Redesigning a nanobody against an archaeal glutaredoxin

The nanobody covered a largely hydrophobic patch, edged with charged side chains, on a glutaredoxin family protein from a Candidatus Bathyarchaeota archaeon. The patch ran from a helical surface across neighboring loops and strands. All structures and changes in binding described here were predicted, not measured.

Target sequence: METVIVDGTNTKNKVFLYTLSTCGWCKKLRELLSENSVRYEYMELDKATREDQLEAVEELKARKLPVAFPITVINDETVIQGFKKDELVGALGL

Starting nanobody: QVQLVESGGGLVQVGGSLRLSCVVSGSTFSDANAGWYRQAPGKRREMVADIYSFGLEEYAGSVKGRFTISRDNAKKTSYLQMNNVKPEDTGVYYCRLEFFGDYWGQGTQVTVSS

In silico complex, binder last:
């Protein structure tokens, strides 16, 4: 078990988050998306299986990104690391 | 300001054990990755072990099976348990904290003697 889908009327982008369940910045990010009615999917790595954790680490390393959360993946391509409000707003057209 | 304070270093005989501790202040510890690195005289600093915020552990091949990294989020502390130490484990051991940036301790000397 693995991801949670948060529904929303804004489906312009495919939005996926890597998060931790205890992370305050991850909470802030999800609040921003929900305030703008963005549909998104997220994983809580601290609650994920070891297999899913390893896959996430391998993907982040392959992208040469630090393993630090939150991480926003937009349309399987654009990656924004951390809660960068202005960058998120711009990338998502909010 | 983030401070990392290592302790537990010293002299240990070949085949012996030693436990290093790193106490973190001035930062949220639970969201960060913790690690231990070492530097022998004349060599580059190398990774020994990492433990991610979500608990996944990684080890250098040279220490796998002998060293164990762990963390205690309530105490904001990471640990390196060093078992069956070898002469090549001699060096200065640095704790590392990664949370959208790198933070390093001042280092603690570990000397393995016969």
């Amino acid at each position: 078990m693995e991801t949670v889908i948060v529904d929303g009327t804004n489906t312009k982008n495919k939005v996926f988050l890597y998060t931790l369940s205890t992370c305050g910045w991850c909470k802030k990010l999800r609040e921003l998306l929900s305030e703008n009615s963005v549909r998104y999917e997220y994983m809580e790595l601290d609650k994920a299986t070891r297999e899913d954790q390893l896959e996430a680490v391998e993907e982040l390393k392959a992208r040469k990104l630090p393993v630090a959360f939150p991480i926003t993946v937009i349309n399987d391509e654009t990656v924004i690391q951390g809660f960068k409000k202005d960058e998120l707003v711009g990338a998502l057209g909010l | 300001q983030v401070q990392l304070v290592e302790s537990g270093g010293g002299l240990v005989q070949v085949g012996g054990s030693l436990r290093l501790s790193c106490v973190v202040s001035g930062s949220t510890f639970s969201d960060a990755n913790a690690g231990w690195y070492r530097q022998a005289p004349g060599k580059r600093r190398e990774m020994v072990a990492d433990i991610y915020s979500f608990g996944l552990e990684e080890y250098a091949g040279s220490v796998k099976g002998r060293f164990t990294i762990s963390r205690d989020n309530a105490k904001k502390t990471s640990y390196l348990q060093m078992n069956n130490v070898k002469p090549e484990d001699t060096g200065v051991y640095y704790c590392r904290l990664e949370f959208f940036g790198d933070y390093w301790g001042q280092g603690t000397q570990v000397t393995v003697s016969s």

Residues are numbered sequentially along each chain, not by an antibody scheme. At the start, the binder's CDR2 loop made most of the contacts. Its Tyr52 lay against the target's Val57 and Val67, while its Phe54 nestled among those valines and Leu20, Leu45, Asp46, Gln53 and Phe69. Binder Leu56 rested on target Arg50, Leu54 and Val57, and binder Glu58 formed a salt bridge with target Lys61. From CDR1, Asn33 hydrogen-bonded to the backbone of target Val67, and from CDR3, Phe100 covered target Ala68, Phe69, Gln81 and Gly82. Each step mutated the working design, the best nanobody so far, and was compared with it.

The first step, E58I, came out ahead in the prediction. The binder gave up its salt bridge to target Lys61, and the new isoleucine settled against target Leu54. An exposed salt bridge competes with water and often contributes little, so covering a leucine may have been worth more. Elsewhere, the backbone of binder Glu57 gained a hydrogen bond to target Arg50 and binder Glu98 met target Pro66, while binder Phe100 lost target Phe69. This became the working design, in which binder Tyr52 also hydrogen-bonded to target Lys61.

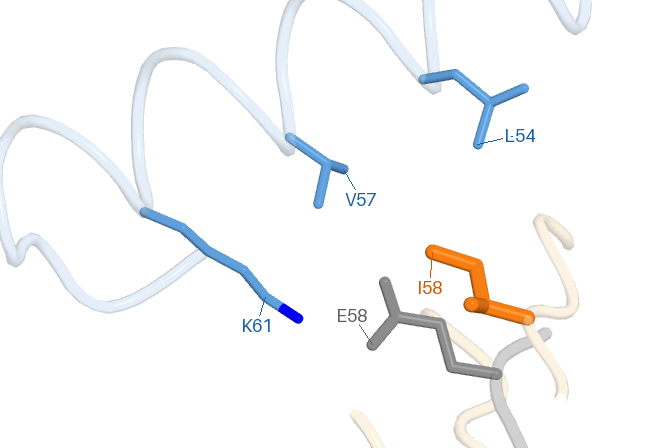
E58I near target Leu54, Val57 and Lys61, with the old side chain gray, the new one orange and target residues blue. In every panel, a dashed line is a polar contact in that particular model; a bond that most other predictions lack is treated as absent in the text.

Y52F/L56E/E57Y/I58M, all in CDR2, scored far below the working design. The variant could not be placed reliably on the target, so its contacts are unknown. It removed the hydroxyl of binder Tyr52 and put a charge where Leu56 had lain against target Arg50, Gln53 and Leu54. Either might have hurt, but the four mutations cannot be separated.

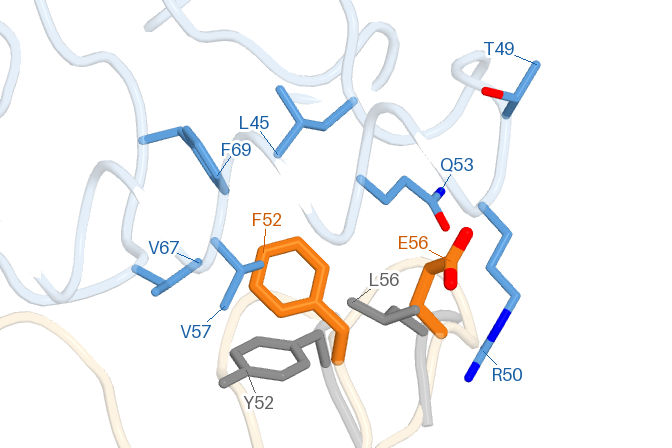
Y52F and L56E laid onto the earlier design's pose, with target residues including Arg50, Gln53, Val57 and Val67.

E57I/F99W made essentially no difference to predicted binding and was not kept. Binder residue 57 still bonded to target Arg50 through its backbone, which an isoleucine can do as well as a glutamate. In CDR3, Phe99 had only grazed target Pro66 and Ala68, and the larger tryptophan merely brushed Ala68.

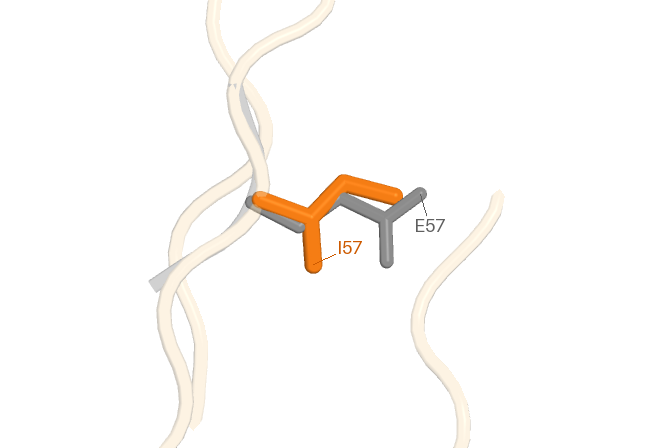
E57I, with no target residue close enough to be drawn.

With Y52L/S53P, the nanobody was expected to be a far weaker binder, and no dependable complex emerged. Leucine offers neither the ring that binder Tyr52 laid against the target's valines nor its hydroxyl for target Lys61. Binder Ser53 had scarcely reached target Leu20, but a proline there restricts the backbone and could have distorted CDR2.

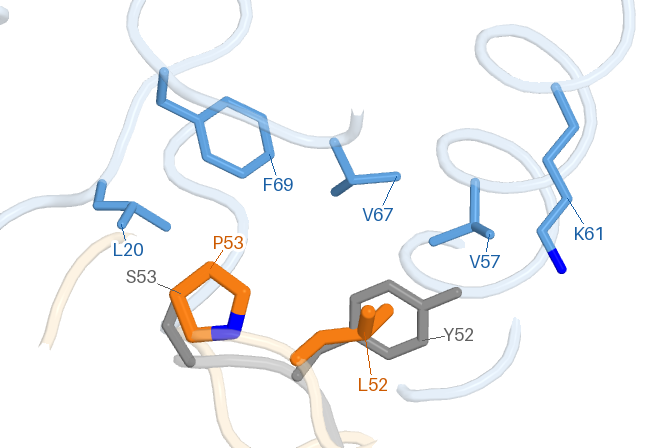
Y52L and S53P near target Leu20, Val57, Lys61, Val67 and Phe69.

The next step, Y52I/L56G, underperformed badly in silico, again with an uncertain binding position. Besides replacing the tyrosine, it removed the binder side chain that had covered target Arg50, Gln53 and Leu54. Lost contact surface and a more flexible loop are both plausible causes.

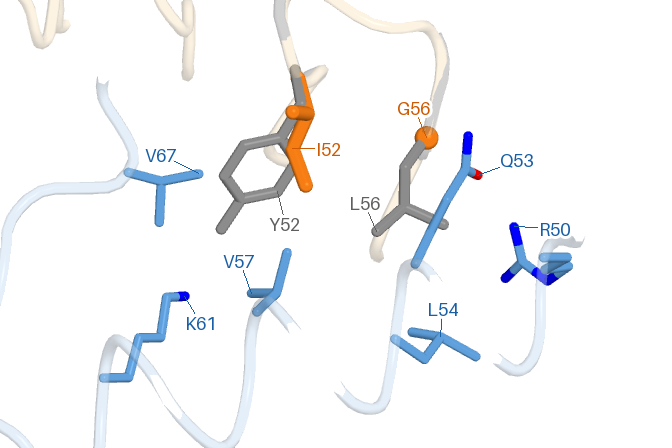
Y52I and L56G laid onto the earlier design's pose, near target Arg50, Gln53, Leu54, Val57, Lys61 and Val67.

Y52R/I58T was a much poorer predicted binder, and its placement was also unresolved. In the earlier pose, arginine would bring a positive charge close to target Lys61, and threonine would offer target Leu54 less hydrophobic surface than isoleucine had. Both seem unfavorable, though neither was tested alone.

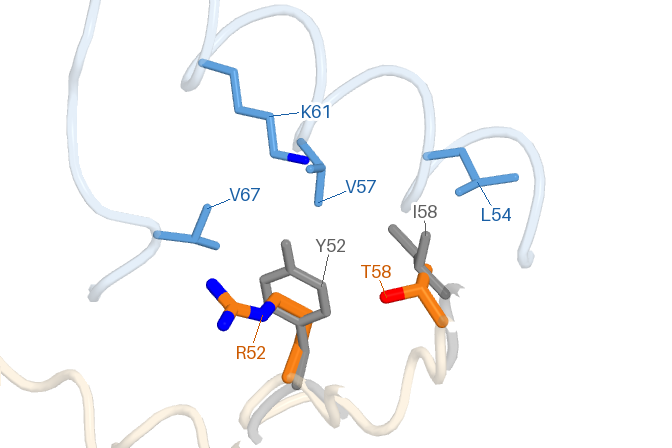
Y52R and I58T near target Leu54, Val57, Lys61 and Val67.

E57D on its own scored level with the working design and was not adopted. The shorter acid kept the backbone hydrogen bond to target Arg50 and added a salt bridge to the same residue. As the first step had suggested, an ion pair at the edge of an interface need not bring a net gain.

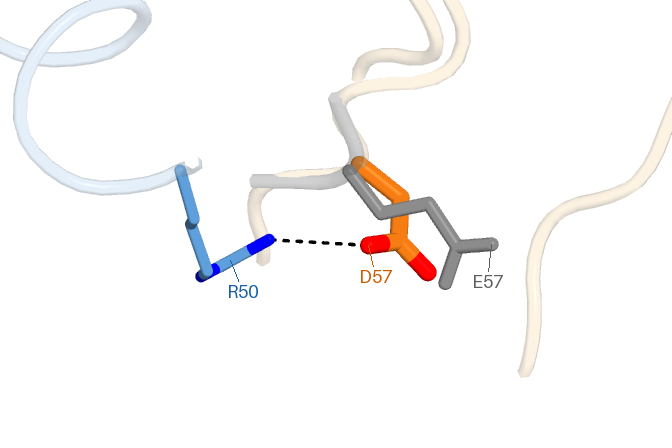
E57D beside target Arg50.

S53D/L56F came out far behind in the prediction. Binder Asp53 only skimmed target Leu20, as the serine had. The new Phe56 kept the leucine's partners and added target Val57, but binder Phe54 lost that valine and binder Ile58 lost target Leu54. The bulkier ring may have crowded its neighbors, although an acid near a hydrophobic patch could also have been costly.

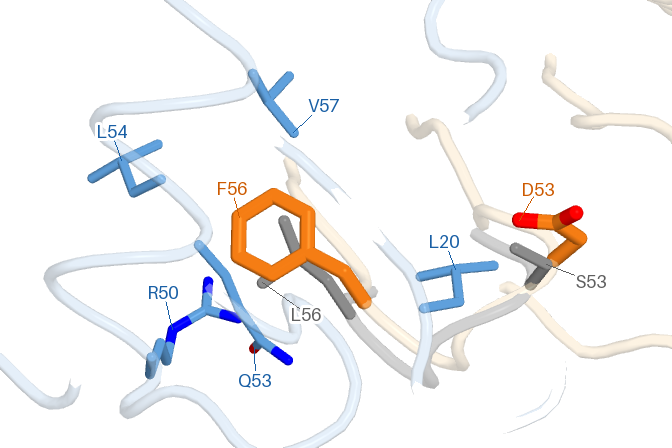
L56F and S53D near target Leu20, Arg50, Gln53, Leu54 and Val57.

The single mutation Y52W scored far below the working design. Tryptophan kept contact with target Val57 and Val67 and spread onto Leu60 and Lys61, but the hydrogen bond to Lys61 disappeared. Binder Phe54 lost both valines, while binder Asn33 and Glu98 picked up Val67 and binder Leu56 picked up Val57. This isolated change suggests that tyrosine's size and hydroxyl suited the site, and that a larger ring gained contacts at the expense of the adjacent phenylalanine.

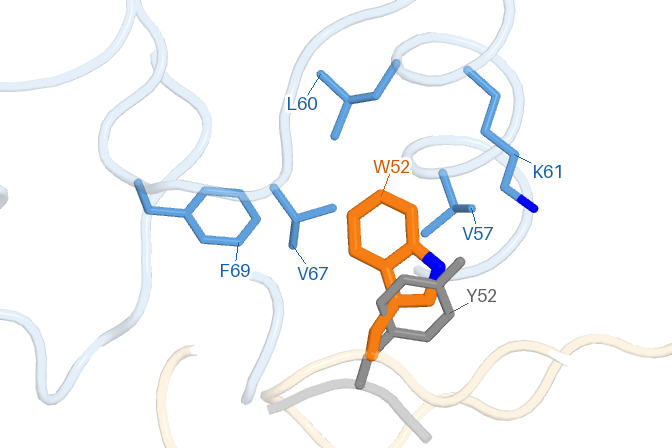
Y52W among target Val57, Leu60, Lys61, Val67 and Phe69.

E57K/F99G performed about the same as the working design in silico and was set aside. The backbone bond from binder residue 57 to target Arg50 survived even a charge reversal. Gly99 stayed at the fringe of target Pro66 and Ala68, although binder Glu98 slipped off Pro66. Neither replaced side chain appeared to contribute much.

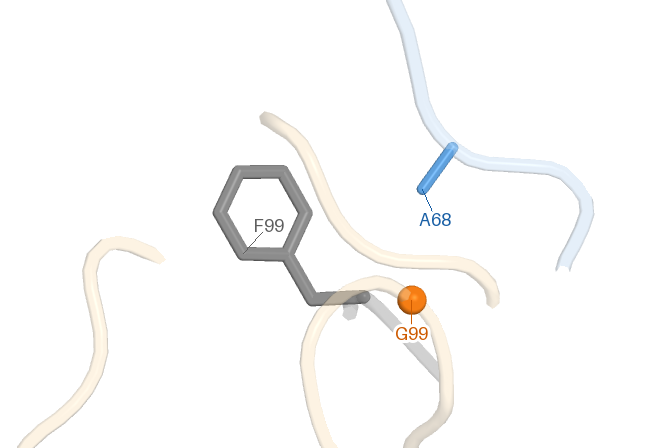
F99G near target Ala68.

F54I/F100D was expected to be a weaker binder. Binder Ile54 retained target Leu20, Leu45, Gln53 and Phe69 and gained a backbone hydrogen bond to Gln53, but no longer reached Asp46, Val57 or Val67. Binder Asp100 made no lasting contact where phenylalanine had covered target Ala68, Gln81 and Gly82. Binder Leu56 gained target Val57, while Ile58 lost target Leu54. Removing either aromatic ring could account for the decline.

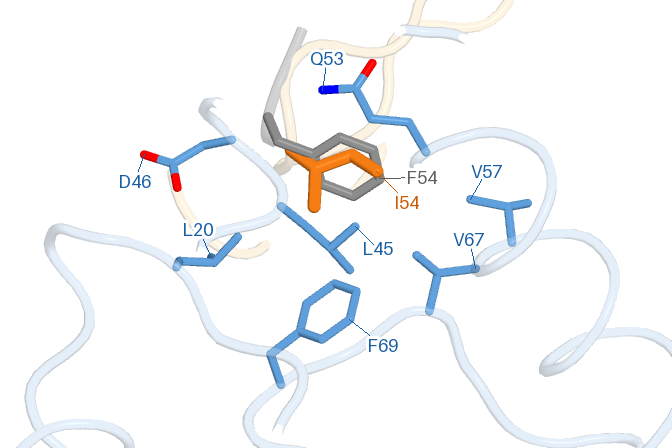
F54I among target Leu20, Leu45, Asp46, Gln53, Val57, Val67 and Phe69.

Y52F/L56Y/E98Q/F99L underperformed by a wide margin in silico. Binder Phe52 stayed on the target's valines but had no hydroxyl for Lys61, and binder Tyr56 kept target Arg50 and Leu54 but lost Gln53. Binder Glu98 had rested on target Pro66 and hydrogen-bonded to the Val67 backbone, whereas glutamine only grazed them. Residue 99 remained peripheral. Binder Glu57 also lost its bond to target Arg50, and Ile58 its contact with target Leu54, so the losses were too widespread to assign to one mutation.

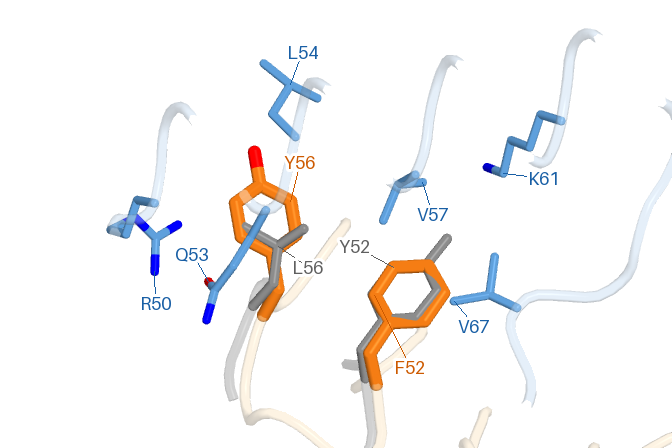
L56Y and Y52F near target Arg50, Gln53, Leu54, Val57, Lys61 and Val67.

N33M/F54Q/I58V/F99L gave a far poorer predicted binder, and the nanobody shifted on the target. Binder Met33 lost the asparagine's bond to the target Val67 backbone, and Leu99 fell out of contact. Binder Gln54 lay against target Ala68 and Phe69, bonding to the latter's backbone, while binder Val58 touched target Gln53 and Leu54. Binder Leu56 left target Arg50 and Gln53 for Leu20, Leu45 and Asp46, formerly the partners of Phe54, and binder Tyr52 lost its bond to target Lys61. The move suggests that the phenylalanine, the asparagine or both had held the loops in register.

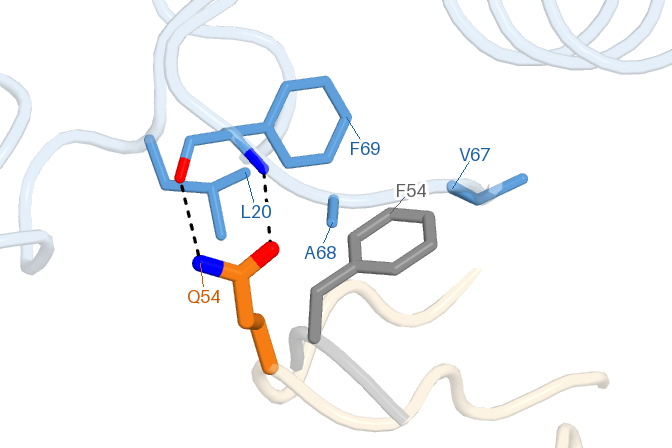
F54Q with the old binder laid onto the new pose, near target Leu20, Val67, Ala68 and Phe69.

T28N/E57D/F99G/G101E outperformed the working design in silico and replaced it. Binder Asp57 again added a salt bridge to target Arg50, and binder Leu56 gained target Val57. Gly99 remained marginal, and binder residues 28 and 101 had no persistent contact before or after. The contacts do not explain the gain well, since E57D had been neutral alone and F99G neutral alongside E57K.

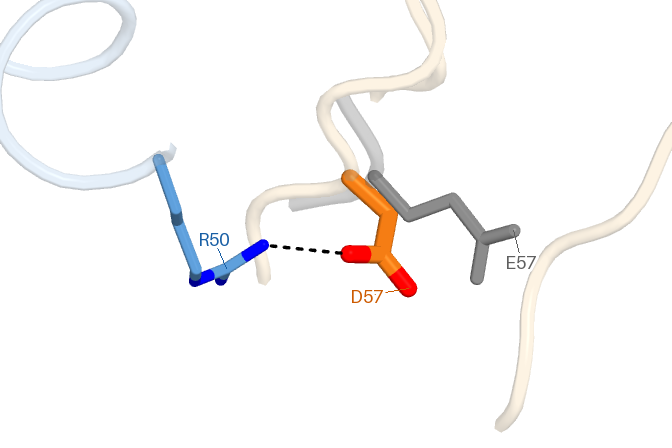
E57D next to target Arg50.

F100W/D102E was expected to be a stronger binder and became the working design. Binder Trp100 kept the phenylalanine's contacts with target Ala68, Gln81 and Gly82 and extended to Pro66, Phe69 and Ile71. Binder residue 102 stayed clear of the target as either acid. A broader ring covering more hydrophobic surface is the likelier explanation, though the tryptophan was not tested alone.

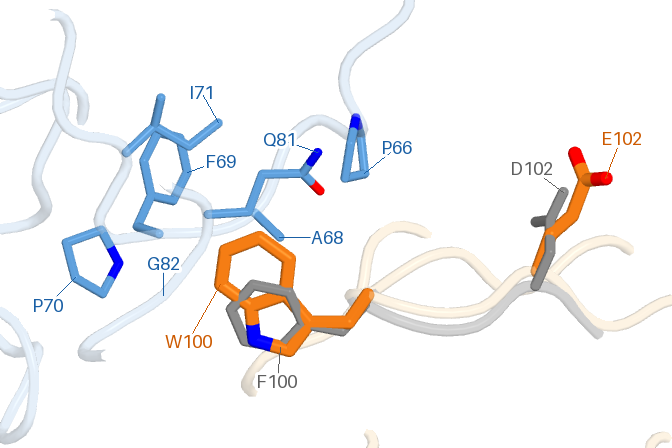
F100W and D102E, with target Pro66, Ala68, Phe69, Pro70, Ile71, Gln81 and Gly82.

F54L/E98Y came out behind in the prediction. Binder Leu54 held target Leu45, Gln53, Val57 and Phe69 and made a backbone hydrogen bond to Gln53, but lost Leu20, Asp46 and Val67. Binder Tyr98 gave up the glutamate's by now faint contact with target Pro66 and Val67. Binder Ile58 also lost target Leu54, and Trp100 lost target Pro66 and Ile71. Like isoleucine earlier, leucine seemed to fill the phenylalanine's site incompletely, although the second mutation may have contributed.

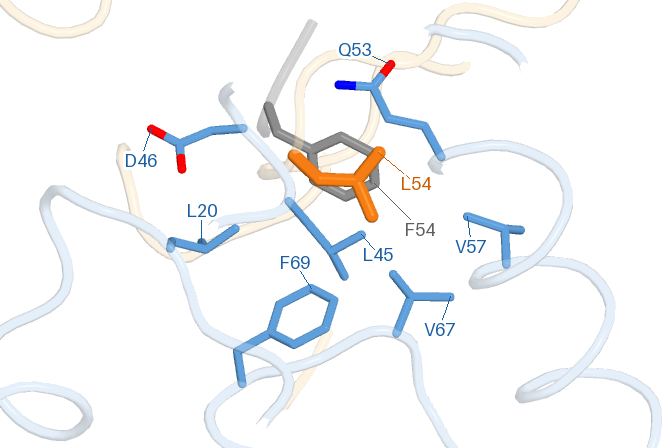
F54L among target Leu20, Leu45, Asp46, Gln53, Val57, Val67 and Phe69.

N33D/D50N/D57G/E98R scored far below the working design. Binder Asp33 lost the bond to the target Val67 backbone, perhaps because aspartate lacks asparagine's hydrogen-bond donor. Binder Asn50 dropped a slight contact with target Lys61, Gly57 lost both polar links to target Arg50, and Arg98 only brushed target Pro66. Binder Ile58 left target Leu54, and Trp100 left target Ile71. Glycine may have loosened CDR2, but no single cause was isolated.

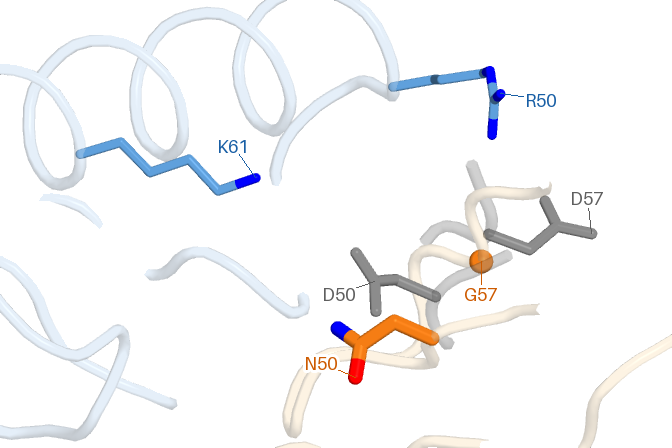
D57G and D50N near target Arg50 and Lys61.

The best design overall carried T28N/E57D/E58I/F99G/F100W/G101E/D102E. It was expected to be a far stronger binder than the starting nanobody, and its interface was modelled with confidence.

Final nanobody: QVQLVESGGGLVQVGGSLRLSCVVSGSNFSDANAGWYRQAPGKRREMVADIYSFGLDIYAGSVKGRFTISRDNAKKTSYLQMNNVKPEDTGVYYCRLEGWEEYWGQGTQVTVSS

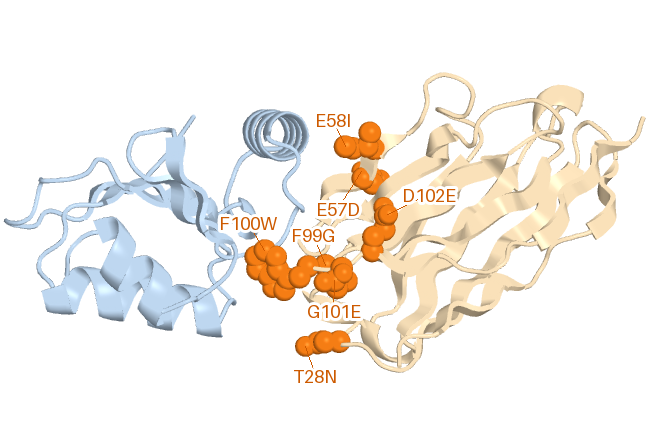
The whole final complex, with the target pale blue, the binder pale orange and side chains that differ from the start as orange spheres.

For this target, the predictions favor a closely fitted hydrophobic CDR2. They favor binder Tyr52 spanning the target's valines and bonding to Lys61, Phe54 filling the site around target Leu20, Leu45 and Phe69, and Leu56 and Ile58 covering the helical surface around target Leu54. They also favor a broad aromatic side chain, tryptophan in the best design, at binder position 100 over target Ala68, Phe69 and Ile71, and Asn33 bonding to the target Val67 backbone. Binder position 57 accepted acidic, basic and hydrophobic side chains while its backbone held target Arg50, and position 99 tolerated both glycine and tryptophan.

The predictions argue against enlarging Tyr52 and, less directly, against any other replacement there, smaller or polar residues at binder position 54, rings, acids or glycine at 56, an acid at 100, and losing Asn33. That evidence is less direct because those mutations came in combinations. Overall, the predictions favor covering more of the target's hydrophobic surface without displacing neighboring side chains, and give little weight to salt bridges at the rim alone.